Client: My target is an acyl-CoA dehydrogenase from Actinomycetes, possibly just one domain of it: MVSMPRSARLAAWASAWLNGSGSLDDVLTRVCGDDEPHDVVDVPGTDGTVSLVAALPALRDAGVSSFRVVLPAPGDPTGLGGPADLNADAVDAGETVLAVGAGDTAYALVPDIQAFGPPGDQGHFVTWRCREAIRPPAGPSLSEAEQELSSNLREAGSALAKLDVAAWRPEVATLLEEVRSSRVAEPLPRGFPARAQLVAARSIRLMAVADFALTDDGGAVSASAAESRRALLTPLERAARHALVAACNALEE

My starting binder is a nanobody, numbered sequentially along its chain: QVQLQESGGGLVQAGGSLRLSCTYSGQILEILVMGWFRQAPGKERETVATIYNVGGYTQYADAVKGRFTISRDNAKDTVYLEMNSLKPEDTAVYYCASLVRLSARKTTENWGQGTQVTVSS

Modelled complex:
């Protein structure tokens, strides 16, 4: 099951902290999850490596007033502003946080995730590398992203109804229907709007369904059927990523 | 170019104590975490104890809590494992490992060659 990306958790919980609806302890607990403790390097106003709880106030002191998530992918750099080498690193990581303030104040926190320990008993260490960034334009509103997600979900559902069940795993159609009808879970901090909670929950599940369907396309499936499936699921996965971004950034509105 | 060297292993009777040392050498920017791991005959290598740079946190496997203590001498890039109240089940090859930052964009995992600890009943 795909969980909420680390950068989405950091952006959401740091935003709740900034607006007073969440604590720095919540950031540590919710961002790190099952990881080993995260650290941050190159934060302005700090020396060396610091914890998340030292990094966030230091970023605020450096002029940061908002945290955003970006979930880029190859061919989809939506939300990145530059410079080019930072954008490339964020696409390679599949995620980043942008910490922005007034004027040209912008930083990125790009995660560097390392496994440590013996096979079968590894922990994960995350180092957030803080770098100066170029502020990107505002992304779509929560409303716009939800509409795009709903449209793509309807198109995927219609296309699945027309495909041979043998070309798709039958459980994918069932999972997509469950995502459409499900109303449970609040993956975001308590201070977020109820609509953002719902959109985030649906987006996370859709990303998990897409990952399941695209990763396990072996054996019985022809190359032509696999290509058709990727063509259907890629726009849905993109719309889900964009909707999760909009939901995580909802406090900025 | 990063090398870890363990010392302090040996034969000890049940209920006894040993102190293992692991010294890091090589040019590095920063040590992120160091730890002790062990592998008993016929078993997979497992985590015994770890110590982290940021926050100074330690973690222990349940089987060794209260008996083993990990500590670090930051000035000497050395990590220690104090092993008390040793049991025959603690018999294993003990490995030191570290995760180190070599440069702003390069992090590497490194392992020592291991030291034998044998606890006789």

Where does it sit?

Consultant: On a patch of strands and loops around the target's Phe116 and Phe125, with acidic residues nearby. Every structure and outcome here reflects a computed view of the interface rather than a laboratory measurement. Each variant is compared with the parent sequence, the best design so far.

Client: Binder Leu99 rests against target Gln114, Phe116 and Phe125, while binder Glu109 touches Phe116 and hydrogen-bonds to the target's Gly117 backbone. Is L99R with E109A worth synthesizing for tighter binding?

Consultant: No, it is predicted to bind far worse. No reliable pose emerges. Disturbing two contacts with Phe116 may be responsible, but the edits can't be separated.

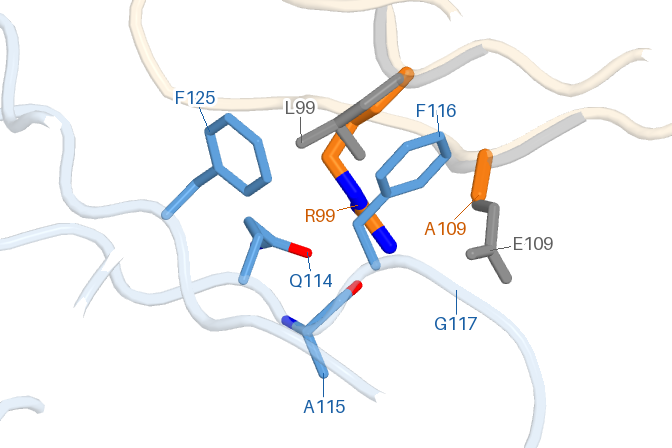
L99R and E109A overlaid on the parent pose near target Phe116 and Gly117, with old side chains gray, new ones orange and target residues blue. Only one of the repeated predictions is pictured each time, with dashes for its possible hydrogen bonds; the text follows the consensus of the predictions, so the two can differ.

Client: Should I expect E30N, A97F and S98W to boost binding? Binder Glu30 hydrogen-bonds to target Thr49; Ala97 lies against target Phe116, which Ser98 only grazes.

Consultant: No, expect a decline. Binder Phe97 still meets Phe116, but Asn30 and Trp98 find no lasting partner, and binder Phe37 loses Phe116. The added bulk may disrupt the fit.

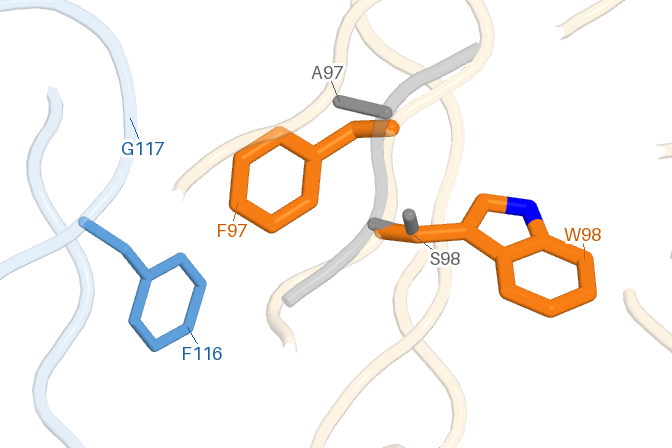
A97F and S98W near target Phe116 and Gly117, with the old binder overlaid on the new pose.

Client: Binder Tyr52 hydrogen-bonds to target Glu36 and touches it, Pro37 and Phe125. How does Y52R affect the thermodynamic favourability of binding?

Consultant: It goes up in the prediction, so Y52R joins the parent sequence. Arg52 keeps the Pro37 and Phe125 contacts, hydrogen-bonds to Pro37's backbone and forms a salt bridge with target Asp39. Arginine probably suits this spot because its long stem packs while its positive tip reaches the acid.

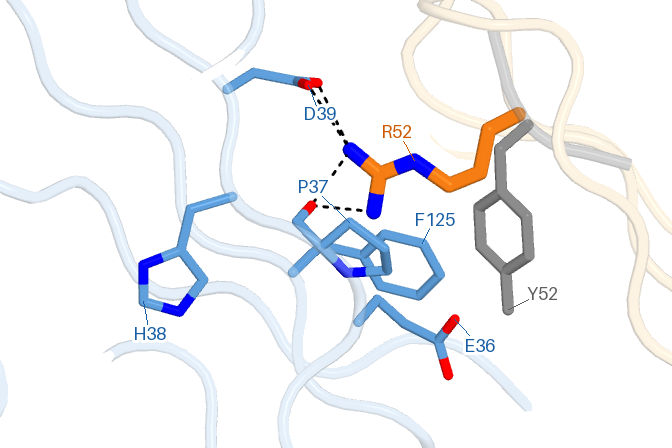
Y52R beside target Glu36, Pro37, Asp39 and Phe125.

Client: Are V33A, V54S and T107P likely to make the binder stickier? Val33 contacts target Phe116 and Phe125, Val54 contacts target Asp39 and Thr49, and Thr107 touches target Gln114 and hydrogen-bonds to Asp112.

Consultant: No, it is predicted to be less sticky. Ala33 keeps both rings, but Ser54 has no stable contact, and Pro107, lacking a hydroxyl, retains only Gln114. Reduced packing and lost hydrogen bonding could both contribute.

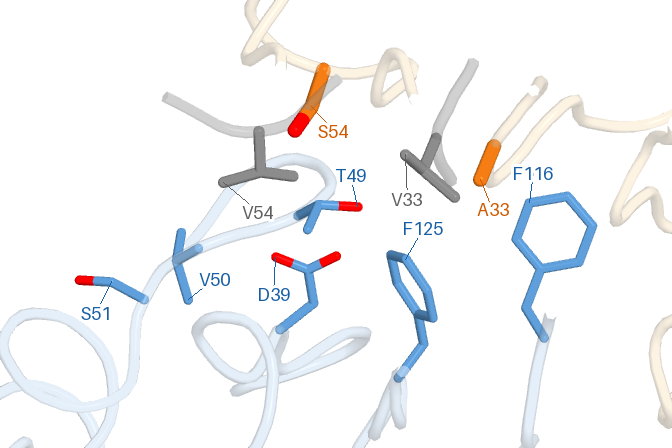
V33A and V54S with target Asp39, Thr49, Phe116 and Phe125.

Client: Do L32N and R52L sacrifice binding strength? Binder Leu32 just brushes target Thr127, and Arg52 holds that bridge to target Asp39.

Consultant: Yes, predicted strength is sacrificed. Asn32 remains marginal, while Leu52 touches target Glu36, Pro37 and Phe125 without the salt bridge or backbone hydrogen bond. Those losses are the likelier cause, though L32N may contribute.

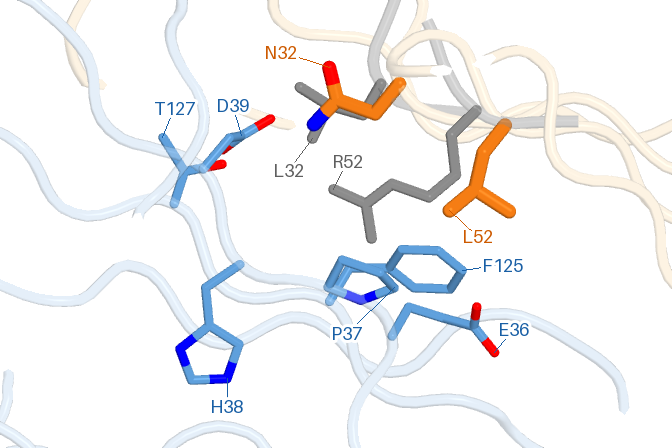
R52L and L32N near target Pro37, Asp39, Phe125 and Thr127.

Client: Is a variant with L32V, N53G and Q59R worth making? Binder Leu32 skims target Thr127, Asn53 has no regular partner, and Gln59 hydrogen-bonds to target Glu36.

Consultant: Yes, likely worth it: predicted binding improves, and all three edits carry forward. Val32 reaches target Phe125, Gly53 stays uninvolved, and Arg59 forms a salt bridge with Glu36. Binder Arg101 also pairs with target Asp39. Better charge matching plausibly helps, although no edit is isolated.

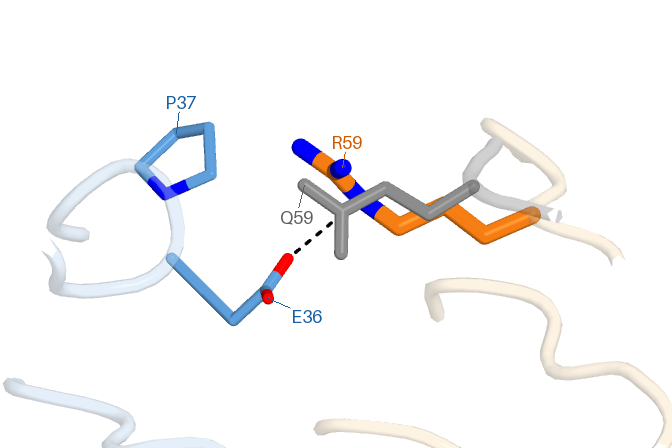
Q59R beside target Glu36 and Pro37.

Client: Should I expect a boost from V33E, S98N and E109K? Binder Val33 contacts target Phe116 and Phe125; Glu109 leans on Phe116, and Ser98 scarcely reaches it.

Consultant: No, expect a steep decline. There is no dependable pose to inspect, but burying Glu33's charge against aromatic rings could be costly, as could reversing the charge at binder position 109.

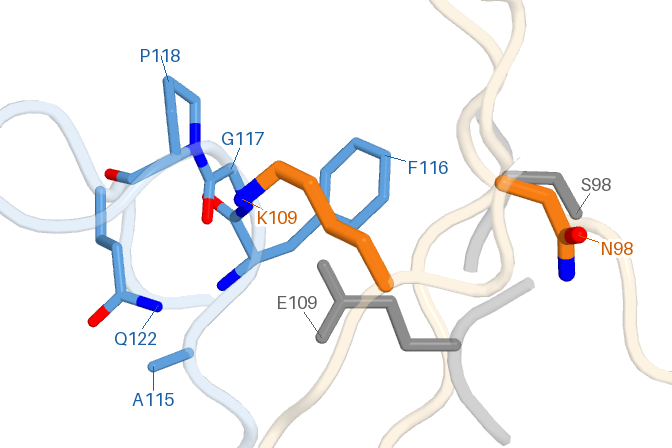
E109K and S98N overlaid on the parent pose near target Phe116, Gly117 and Pro118.

Client: What do G55L and L99K do to the favourability of binding? Binder Gly55 makes no lasting contact, and Leu99 sits against target Gln114, Phe116 and Phe125.

Consultant: Computed favourability goes up, making this the parent sequence. Leu55 packs against target Thr49 and Val50. Lys99 keeps Gln114 and Phe116 and hydrogen-bonds to the target's Ala115 backbone. The pose also shifts: binder Glu30 trades Thr49 for a salt bridge with target Arg129, and binder Arg101 leaves target Asp39. The gain may come from either edit or their combined effect.

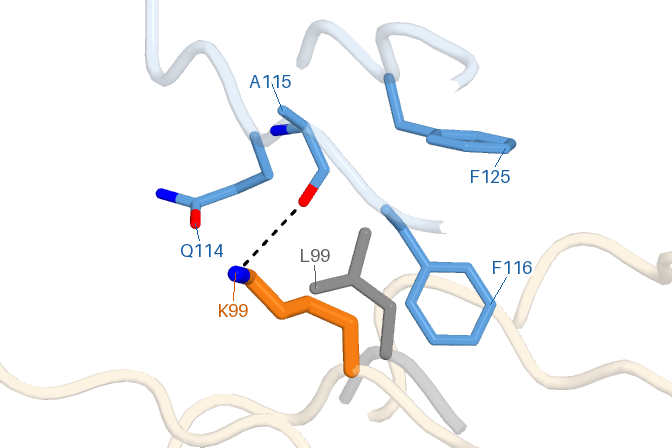
L99K with target Gln114, Ala115, Phe116 and Phe125.

Client: Would V54N, R59K and A97N make the binder stickier? Val54 touches target Thr49, Arg59 pairs with target Glu36, and Ala97 meets target Phe116.

Consultant: No, it is predicted to be far less sticky. All three replacements keep those partners, so the contacts don't readily explain the drop. One possibility is that polar Asn97 sits poorly against the ring.

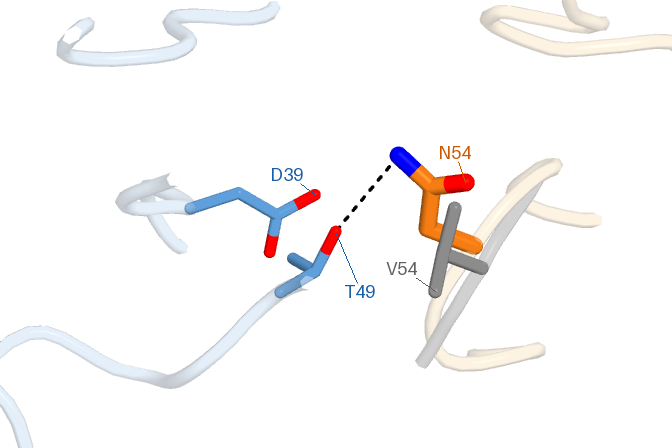
V54N near target Asp39 and Thr49.

Client: Binder Arg105 forms salt bridges with target Asp89 and Asp92. Does R105K sacrifice strength?

Consultant: No, modelled strength is about preserved. Lys105 makes both bridges, suggesting that either positive side chain serves. The parent sequence keeps arginine.

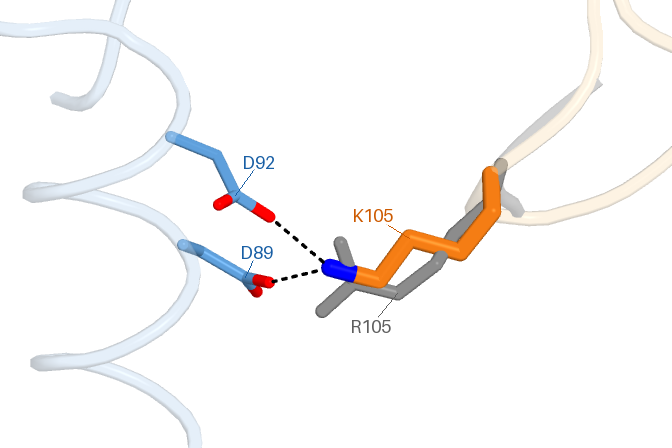
R105K with target Asp89 and Asp92.

Client: Binder Tyr57 rests on target Pro37. Is Y57H worth synthesizing for tighter binding?

Consultant: Probably not; predicted binding looks unchanged, so tyrosine stays. His57 also rests on Pro37, presumably because either flat ring can cover a proline.

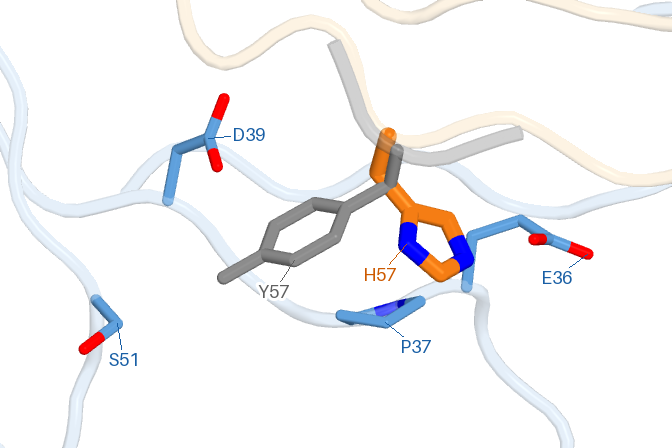
Y57H near target Glu36, Pro37, Asp39 and Ser51.

Client: Should I expect a boost from pairing Y57H with A104K? Binder Tyr57 has that Pro37 contact, while Ala104 has no consistent partner.

Consultant: No, expect little change, and neither edit is kept. His57 retains Pro37. Lys104 gains a salt bridge with target Asp89 but sits near target Arg131, so attraction and repulsion may cancel.

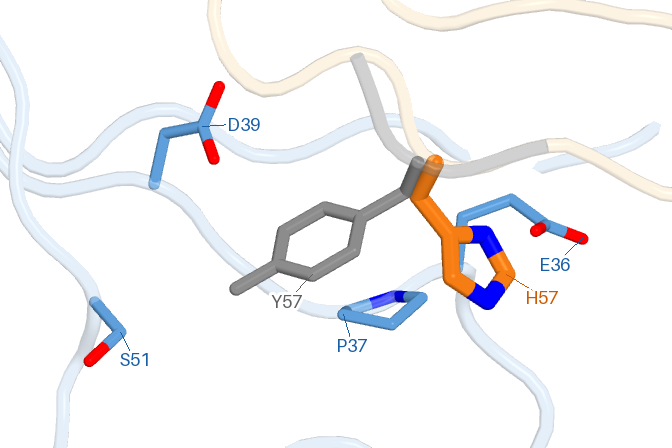
Y57H in the paired variant, near target Pro37 and Asp39.

Client: Binder Gly35 only grazes target Phe116. How does G35E affect the favourability of binding?

Consultant: It goes down sharply in the prediction, and no trustworthy pose remains. Glutamate probably forces both bulk and charge into a tight space beside the ring.

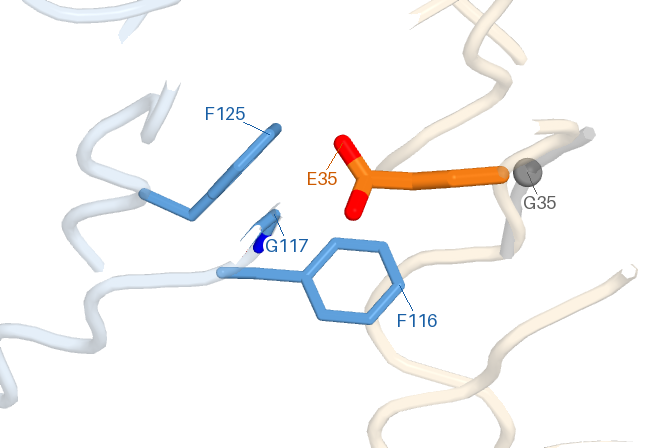
G35E overlaid on the parent pose near target Phe116, Gly117 and Phe125.

Client: Binder Lys99 contacts target Gln114, Phe116 and the Ala115 backbone. Is K99D likely to make the binder stickier?

Consultant: No, expect it to be much less sticky. The binder can't be placed with confidence. Aspartate is short and negative, so it probably supplies neither lysine's packing nor its hydrogen bond to the backbone.

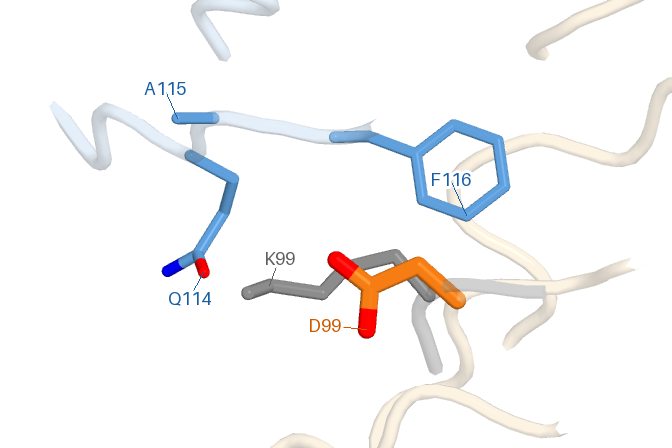
K99D with target Gln114, Ala115 and Phe116.

Client: Which design comes out best overall?

Consultant: The one carrying L32V, Y52R, N53G, G55L, Q59R and L99K. It is predicted to bind far better than the start, with a confidently modelled interface: QVQLQESGGGLVQAGGSLRLSCTYSGQILEIVVMGWFRQAPGKERETVATIRGVLGYTRYADAVKGRFTISRDNAKDTVYLEMNSLKPEDTAVYYCASKVRLSARKTTENWGQGTQVTVSS

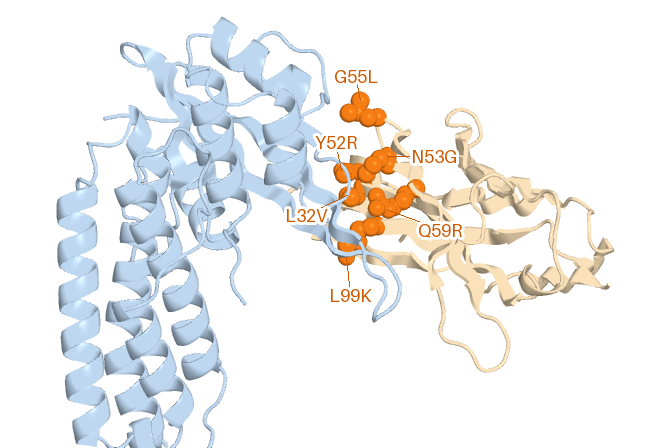
The whole final complex, with the target pale blue, the binder pale orange and side chains that differ from the start as orange spheres.

Client: So what does this target want from a binder?

Consultant: The predictions favour a snug, largely nonpolar centre. Binder Val33, Phe37 and Ala97 surround target Phe116, with tiny Gly35 alongside, while framework Arg45 and Thr47 hold target Pro118 and Asp121. Binder position 99 appears to need enough length to pack, with lysine adding a backbone hydrogen bond; arginine there fares badly, at least alongside E109A.

Around that centre, they favour positive side chains facing the target's acids: binder Arg52 at Asp39, Arg59 at Glu36, and arginine or lysine at position 105 for Asp89 and Asp92. Nonpolar binder residues at 54 and 55 seem to suit target Thr49, and tyrosine or histidine at 57 suits target Pro37.

They most clearly disfavour acids at binder positions 35 and 99. Combined edits also caution against an acid at 33, bulky or polar residues at 97, and replacing Glu109.